# Variants of an antibody Fv against a Vibrio DUF5329 domain-containing protein

Target, a DUF5329 domain-containing protein from Vibrio: MVKRTLFLCGLMVSQLLLLNHALASPQQEIDHLLTFVESTQCKYERNGTMHNGPEAAAHIKKKADYYADDIESAEDFIAYSATKSMLSGRHYQVHCEGKASVSSEVWLKSELDDFRSR

Starting Fv, numbered sequentially along each chain: VH: QVQLQQSGPRLVRPSQTLSLTCAISGDSITSRGIQWSWIRQSPSRGLEWLGRTLYIDRWRNDYAVSVKSRITVNPDTSRNQFTLQLNSVTPEDTALYYCAREKVDDNEMPGYFDYWGQGTLVTVSS VL: QSALTQPASVSGSPGQSITISCTGTSSKRLRLNLGSWYQQHPDKAPKVLLYEVSKRHSGVSSRFSGSKSGNTASLTISGLQAEDQADYHCSSWDDSRGWVFGGGTKLTVL

A model of the two together, with the target as the first chain:
Amino acid sequence: MVKRTLFLCGLMVSQLLLLNHALASPQQEIDHLLTFVESTQCKYERNGTMHNGPEAAAHIKKKADYYADDIESAEDFIAYSATKSMLSGRHYQVHCEGKASVSSEVWLKSELDDFRSR
Amino acid sequence: QVQLQQSGPRLVRPSQTLSLTCAISGDSITSRGIQWSWIRQSPSRGLEWLGRTLYIDRWRNDYAVSVKSRITVNPDTSRNQFTLQLNSVTPEDTALYYCAREKVDDNEMPGYFDYWGQGTLVTVSS
Amino acid sequence: QSALTQPASVSGSPGQSITISCTGTSSKRLRLNLGSWYQQHPDKAPKVLLYEVSKRHSGVSSRFSGSKSGNTASLTISGLQAEDQADYHCSSWDDSRGWVFGGGTKLTVL
């Protein structure tokens, strides 16, 4: 009887933790991504010009405000505000010291996956 | 003060190339936050954006899908002007053609057309 | 068919307010938040009134205002004046097509 009760309590706690993890709202995920960008020491390349973290985050936030009616998820946020220039079609790039450059899209999708695993 | 002065022939035969020039004064064709477009107007289609040229880190072009296979927009930095070339024209290309300056948000979002050329009525007829 | 639909004509009397609608498709590619409005008098090039839905271009009277609800942008002209008689065009960015324009609305001031 005691072992069955402990097993059921352990399953319910595990299910509650999964439920809490699965309930992170799109806005919470977007806010995390904006903070992640703002705090980066990497350089954010837009159309051949390098930007620091605060400049990049401000630009991404402004694009997100333009597309607010179309953004329903963190994936939408990345696609509409942080993937490519509407003017040139050129994909944004991220340059971190000692690493190969990656697209902003890949960089942010990776961080989103990490955030969701916590 | 920014002015866009258009020039080019008003009559073009079917299957030939329509070629127009837009000369810019009061601004530079390489100005940041600025894009250079061709737009046409006809009774049947209204206003129709054709394409643009822009300088960011290099010259780039964007063309409307409806004309993408036939259009070229060429910048000429030394003369501070840009041209439209539209190949293989038909009578459906008869329109009033405008060049226009697009003022864009410094954050690279599409903006609005704040200066327009005087317009050139081009007739495509045998 | 145009991606942006406008009424062909509207009319109003001096001093009244009128509203011109611009309805887009429900496609997420059509960026109505980047929408702009142009005034065109006969034999003249278009002149920008509003951009980004509601922002007035420099020198444009506060009688011109803009809004958006769902897939419809609106231009409102208050205190209608004779010189407001013109054609009005809405425009928006489409991710796949570039700039698109509505069919235009002829405003008659009676």
């Amino acid at each position: 009887m005691v072992k069955r009760t402990l097993f059921l309590c352990g399953l319910m706690v595990s299910q509650l933790l999964l439920l809490n993890h699965a309930l992170a709202s799109p806005q919470q995920e977007i806010d995390h991504l904006l903070t992640f960008v703002e705090s980066t020491q990497c350089k954010y390349e837009r159309n051949g010009t390098m930007h620091n973290g605060p400049e990049a985050a401000a630009h991404i936030k402004k694009k997100a405000d333009y597309y607010a009616d179309d953004i329903e998820s963190a994936e939408d946020f990345i696609a509409y505000s942080a993937t490519k220039s509407m003017l040139s079609g050129r994909h944004y790039q991220v340059h971190c010291e000692g690493k190969a450059s990656v697209s902003s899209e890949v960089w942010l999708k990776s961080e989103l996956d990490d955030f969701r695993s916590r | 003060q920014v002015q866009l002065q258009q020039s080019g022939p008003r009559l073009v035969r079917p299957s030939q190339t329509l070629s127009l020039t837009c000369a810019i004064s009061g601004d530079s064709i390489t100005s940041r936050g600025i894009q250079w477009s061709w737009i046409r107007q006809s009774p049947s289609r209204g206003l129709e954006w054709l394409g643009r040229t822009l300088y960011i880190d290099r010259w780039r072009n964007d063309y409307a899908v409806s004309v993408k296979s036939r259009i070229t927009v060429n910048p000429d930095t030394s003369r501070n002007q840009f041209t439209l070339q539209l190949n293989s024209v038909t009578p459906e290309d008869t329109a009033l053609y405008y060049c226009a300056r697009e003022k864009v948000d410094d954050n690279e979002m599409p903006g609005y057309f704040d200066y327009w050329g005087q317009g050139t009525l081009v007739t495509v007829s045998s | 068919q145009s991606a942006l639909t406008q009424p062909a004509s509207v009319s109003g009397s001096p001093g009244q307010s009128i509203t011109i609608s611009c309805t887009g498709t429900s496609s997420k590619r059509l960026r109505l938040n980047l929408g702009s409005w142009y005034q065109q008098h006969p034999d003249k090039a278009p002149k920008v009134l509003l951009y980004e839905v509601s922002k007035r271009h420099s020198g444009v009277s506060s009688r011109f205002s803009g809004s958006k609800s769902g897939n419809t942008a609106s231009l409102t002209i208050s205190g209608l004046q004779a010189e407001d008689q013109a054609d009005y065009h809405c425009s928006s960015w489409d991710d796949s097509r570039g700039w698109v324009f509505g069919g235009g609305t002829k405003l008659t001031v009676l």

All structures and binding outcomes described here were computed rather than measured.

## 1. Light-chain N33S

With light-chain N33S, the Fv was predicted to be an essentially unchanged partner for the target. Asparagine had hydrogen-bonded to the backbone of target Y66, whereas the shorter serine only grazed that residue, suggesting that this CDR-L1 bond was dispensable. The starting Fv remained the working design.

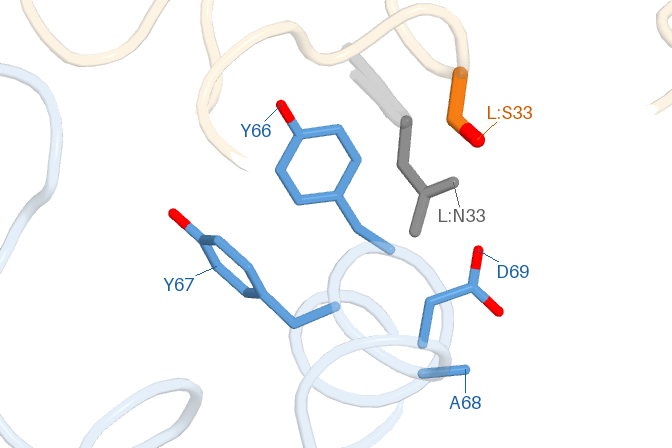
Light-chain N33S near target Y66, Y67, A68 and D69, with the old side chain gray, the new one orange and target residues blue. In every panel, a dashed line is a polar contact in that particular model; only those that persist from model to model count as bonds in the text.

## 2. Heavy-chain M109D

Predicted binding under heavy-chain M109D was impaired. The CDR-H3 methionine had rested against K63 and Y66 on a target helix, and the candidate could not be placed reliably. Aspartate, short and charged, was probably a poor substitute for a flexible nonpolar side chain.

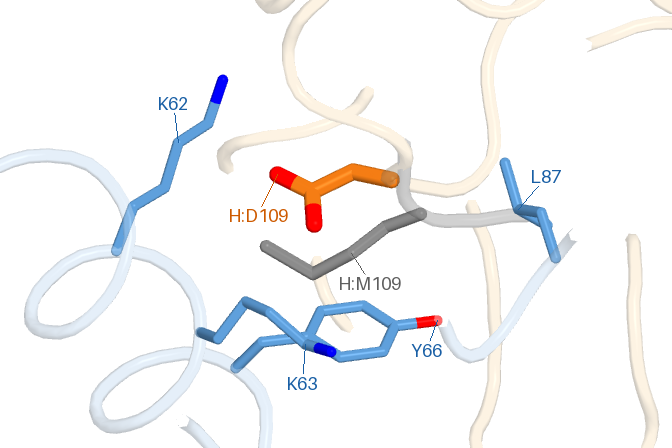
Heavy-chain M109D with target K62, K63, Y66 and L87.

## 3. Heavy-chain D57S

Carrying heavy-chain D57S, the Fv was expected to bind worse than the working design. The CDR-H2 aspartate had formed a salt bridge with target R90, which neutral serine cannot replace. That loss was a plausible cause, although the candidate's binding geometry was uncertain.

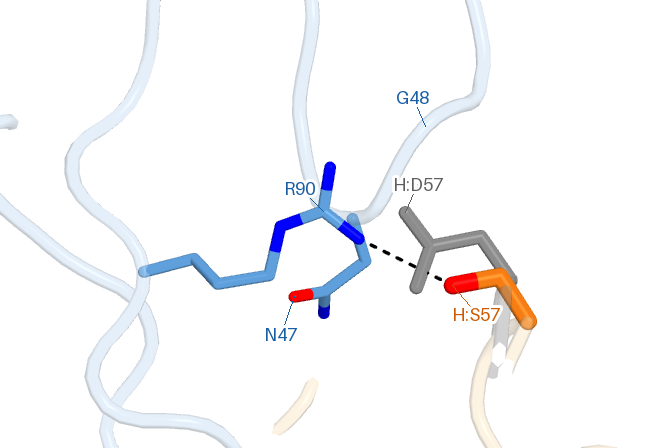
Heavy-chain D57S with target N47, G48 and R90.

## 4. Light-chain E52D

The light-chain E52D candidate was predicted to associate about as readily as the working design and was not kept. The CDR-L2 glutamate had lain against target Y66 and hydrogen-bonded to it, while aspartate merely brushed target K62. Those tyrosine contacts apparently contributed little.

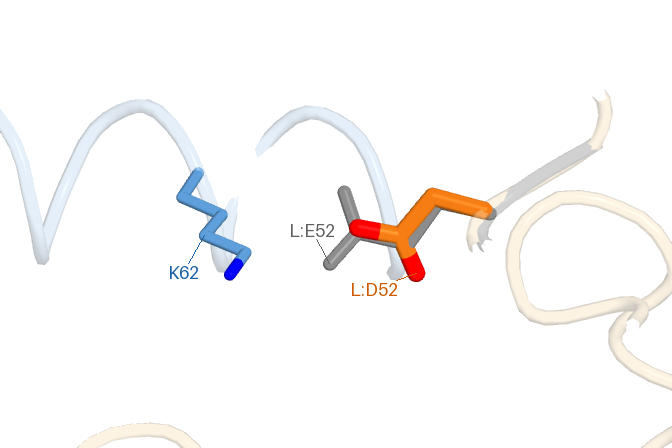
Light-chain E52D beside target K62, with the old binder superimposed on the new pose.

## 5. Heavy-chain V104K

Heavy-chain V104K left the Fv a similar partner in the prediction and was set aside. Valine had made no consistent contact from CDR-H3, and the longer lysine reached target L87. Adding a contact did not in itself bring a benefit.

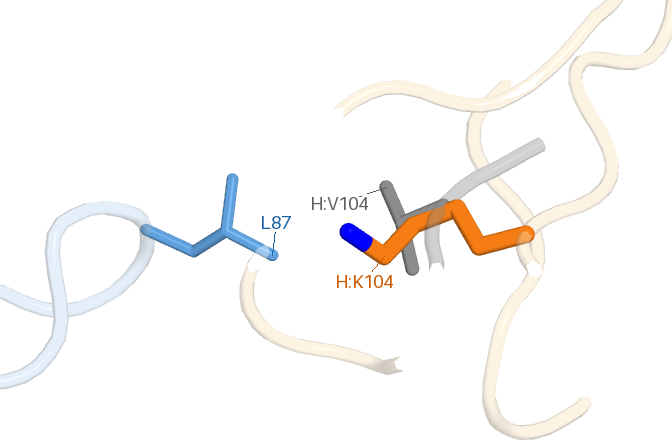
Heavy-chain V104K beside target L87.

## 6. Heavy-chain R32Q

Computed binding under heavy-chain R32Q was preserved. In CDR-H1, arginine had skimmed target T49, and glutamine touched target N47 and T49 just as lightly. Heavy-chain E108 gained a hydrogen bond to the backbone of target M86, without evident advantage, and the working design stayed the same.

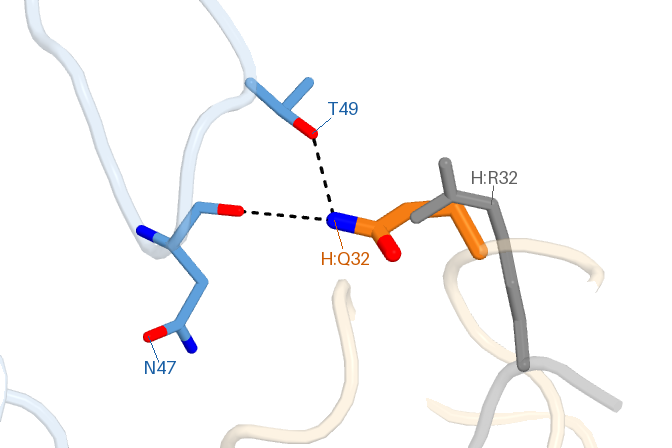
Heavy-chain R32Q with target N47 and T49.

## 7. Heavy-chain D57Y + light-chain K28N

Carrying heavy-chain D57Y + light-chain K28N, the Fv was predicted to bind worse. The edits removed the acid paired with target R90 and a CDR-L1 lysine in marginal contact with target D70. No dependable structure emerged, and the paired edits could not be separated, though candidate 3 cast suspicion on the lost acid.

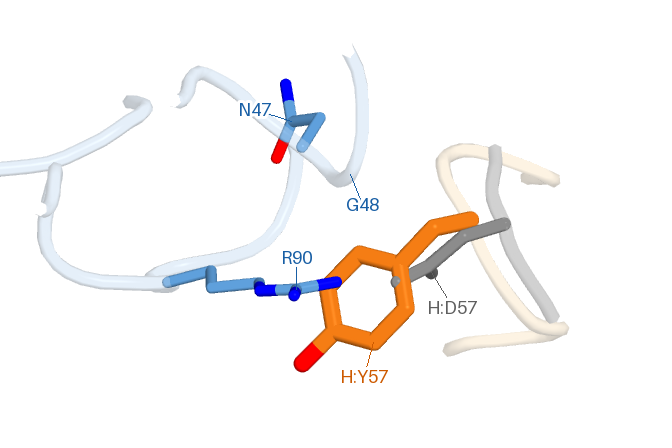
Heavy-chain D57Y, overlaid on the earlier design's pose, with target N47, G48 and R90.

## 8. Heavy-chain D57W

The heavy-chain D57W candidate was expected to associate less readily than the working design. Its placement was unresolved. Aromatic rings can stack against arginine, but tryptophan apparently could not make up for the salt bridge to target R90. With both small and large neutral replacements faring worse, charge seemed to matter here.

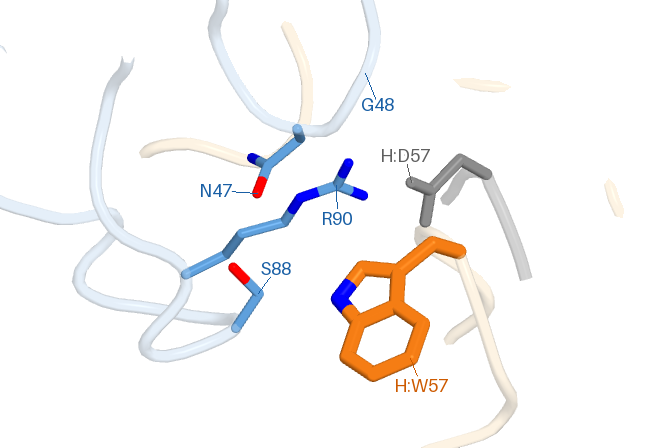
Heavy-chain D57W with target N47, G48, S88 and R90.

## 9. Heavy-chain E108G

Heavy-chain E108G made the Fv a looser predicted partner. This CDR-H3 glutamate had formed a salt bridge with target R46 and hydrogen bonds with target N47, S85 and Y92. Glycine has no side chain to sustain that network, a likely explanation, although no trustworthy complex was obtained.

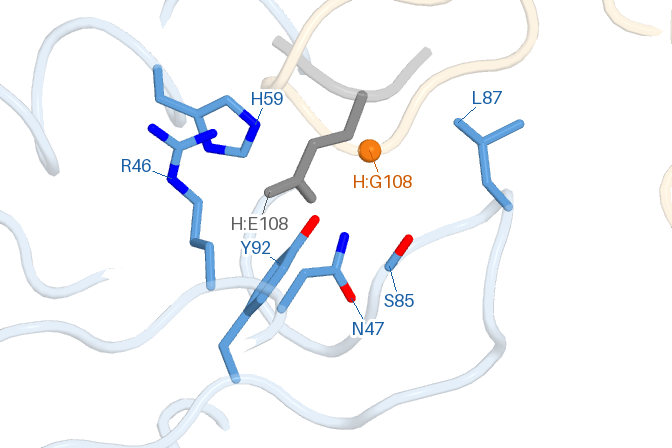
Heavy-chain E108G with target R46, N47, S85 and Y92.

## 10. Heavy-chain M109Q

Modelled binding under heavy-chain M109Q was impaired, and the new contacts could not be assigned. Glutamine is roughly as long as methionine but polar, which suggested that length alone was insufficient against target K63 and Y66.

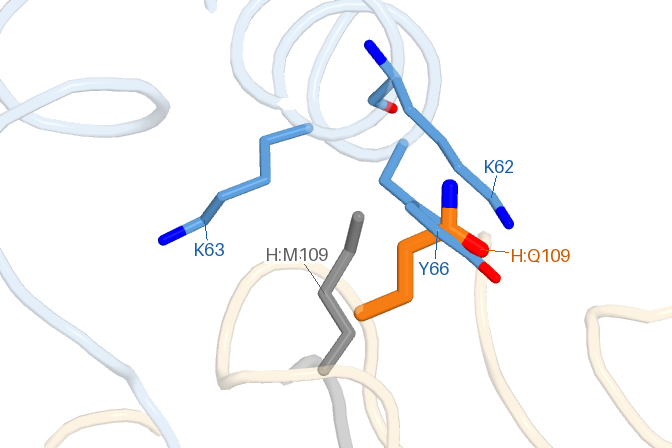
Heavy-chain M109Q, overlaid on the earlier design's pose, with target K62, K63 and Y66.

## 11. Heavy-chain M109G

Carrying heavy-chain M109G, the Fv was computed to bind worse, with no well-defined orientation. Glycine removed the side chain altogether. Taken with aspartate and glutamine, it implied that methionine supplied useful nonpolar packing against the stem of target K63 and the ring of target Y66.

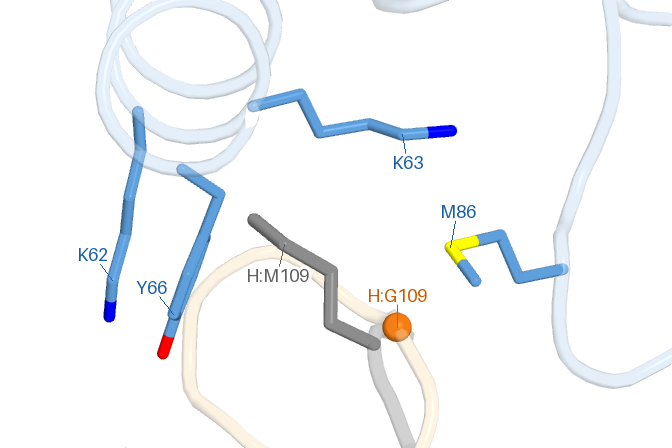
Heavy-chain M109G, overlaid on the earlier design's pose, with target K62, K63, Y66 and M86.

## 12. Heavy-chain D105I

The heavy-chain D105I candidate was predicted to associate more readily and became the working design. The CDR-H3 aspartate had hydrogen-bonded to target Y66, whereas isoleucine only grazed target K62. Heavy-chain E108 lost its hydrogen bond to target N47 and gained one to the backbone of target M86. Heavy-chain M109 left target K63, and light-chain K55 approached the similarly charged target K62. These contacts did not readily explain the gain.

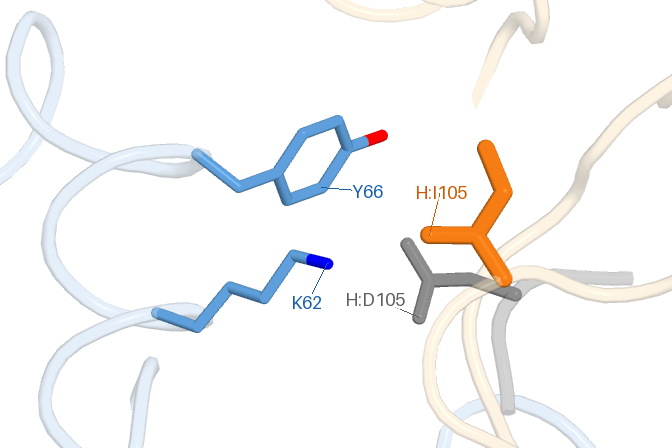
Heavy-chain D105I with target K62 and Y66.

## 13. Heavy-chain E108D

With heavy-chain E108D, the Fv became a far tighter predicted partner, and the edit was carried forward. In the working design, glutamate by now had a salt bridge to target K63 and hydrogen bonds to target H59, Y92 and the M86 backbone. Aspartate kept these, adding packing against target R46, a hydrogen bond to target S85 and a backbone-to-backbone bond with target L87.

Nearby, heavy-chain D106 and M109 settled against target H59, and heavy-chain N107 gained a backbone hydrogen bond with target N47. Shortening the acid by one methylene probably let the loop sit closer while keeping its charge.

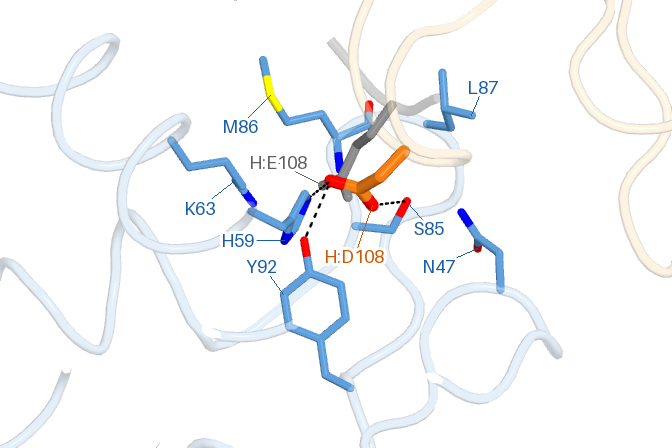
Heavy-chain E108D with target H59, K63, S85, M86, L87 and Y92.

## 14. Heavy-chain D106Q + light-chain W93I

Predicted binding under heavy-chain D106Q + light-chain W93I was severely impaired. Glutamine retained the CDR-H3 contacts with target R46 and H59, but the salt bridge to target K62 gave way to simple packing. In CDR-L3, isoleucine lost tryptophan's backbone hydrogen bond with target Y66. Light-chain D95 also released target Y67, and heavy-chain M109 left target H59. Either edit, or both, could have been responsible.

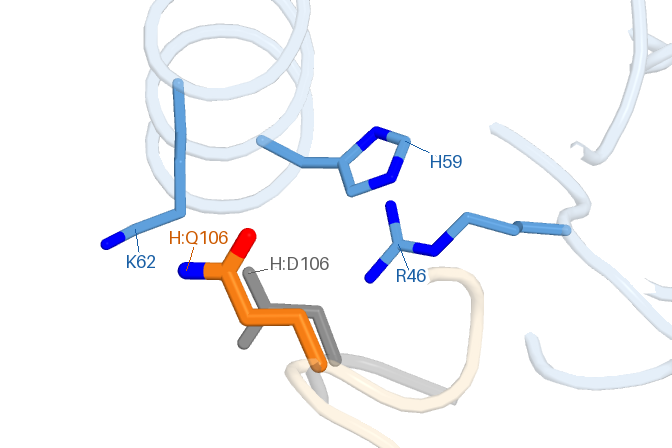
Heavy-chain D106Q with target R46, H59 and K62.

## 15. Heavy-chain R60Y + N107D

Carrying heavy-chain R60Y + N107D, the Fv was expected to bind better, and both edits joined the working design. In CDR-H2, tyrosine gave up arginine's hydrogen bond to the target S88 backbone but lay against both S88 and R90. In CDR-H3, aspartate kept the backbone bond with target N47 and hydrogen-bonded to target H51 instead of T49, which it still touched.

Heavy-chain Q35, R52 and P110 gained contacts with target L87, while heavy-chain I56 lost its own. Removing a positive charge near target R90 may have helped, but neither edit was tested alone.

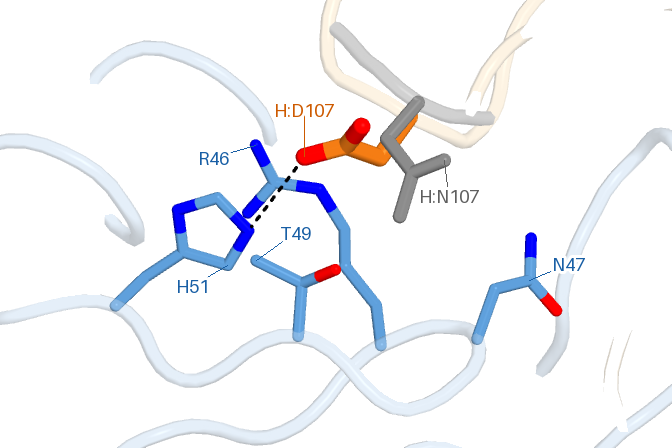
Heavy-chain N107D with target R46, N47, T49 and H51.

## 16. Heavy-chain D108L

The heavy-chain D108L candidate was predicted to associate far less readily. Leucine still touched target R46 and H59 but lost the salt bridge to target K63 and the hydrogen bonds to target H59, S85 and Y92. The Fv shifted, gaining contacts with target Y66 and R90 while losing others with target R46, N47 and L87. A similar branched shape apparently could not replace the carboxylate.

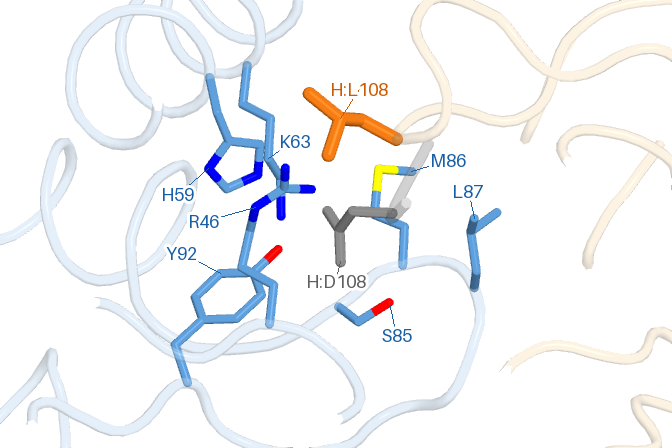
Heavy-chain D108L with target R46, H59, K63, S85 and Y92.

## 17. Heavy-chain D108R

Heavy-chain D108R made the Fv a far looser predicted partner, with no reliable bound arrangement. Aspartate had sat among hydrogen-bond donors and the basic target residues R46 and K63, where a long, positive arginine would probably meet both crowding and repulsion.

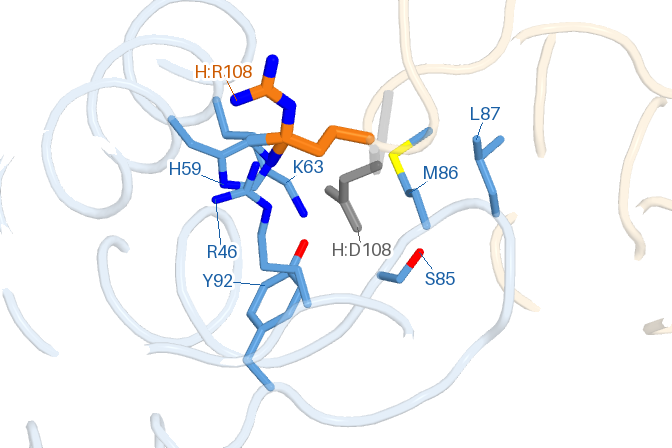
Heavy-chain D108R with target R46, H59, K63, S85 and Y92.

## The final design and what the target wants

Candidate 15 was the best overall. It carried heavy-chain R60Y + D105I + N107D + E108D and was predicted to bind far better than the starting Fv.

Final sequence: VH: QVQLQQSGPRLVRPSQTLSLTCAISGDSITSRGIQWSWIRQSPSRGLEWLGRTLYIDRWYNDYAVSVKSRITVNPDTSRNQFTLQLNSVTPEDTALYYCAREKVIDDDMPGYFDYWGQGTLVTVSS VL: QSALTQPASVSGSPGQSITISCTGTSSKRLRLNLGSWYQQHPDKAPKVLLYEVSKRHSGVSSRFSGSKSGNTASLTISGLQAEDQADYHCSSWDDSRGWVFGGGTKLTVL

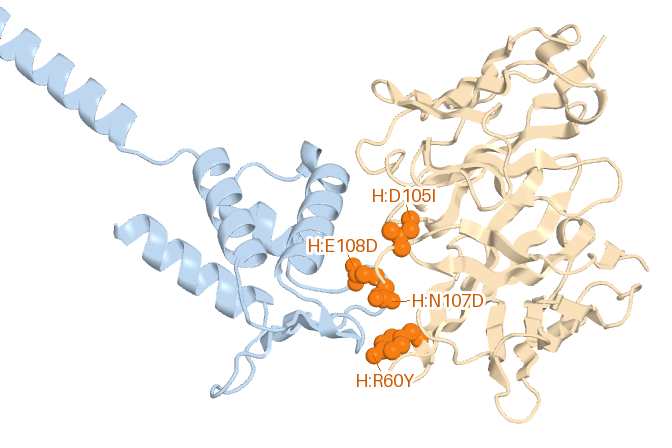
The final complex, with the target pale blue, the binder pale orange and side chains that differ from the start as orange spheres.

Above all, the predictions favored a short acid at heavy-chain position 108, engaging target H59, K63, S85 and Y92. They also favored aspartate at heavy-chain 57, opposite target R90, and nonpolar methionine at heavy-chain 109, against the target helix. Isoleucine was preferred to aspartate at heavy-chain 105, for unclear reasons, and heavy-chain Y60 and D107 were favored as a pair.

The light chain covered target Y66, Y67, D69 and D70, and conservative edits at its positions 33 and 52 were tolerated in the starting Fv. The predictions argued against neutral residues at heavy-chain 57, polar residues or glycine at heavy-chain 109, any loss of the acid at heavy-chain 108, and replacing heavy-chain D106 and light-chain W93 together.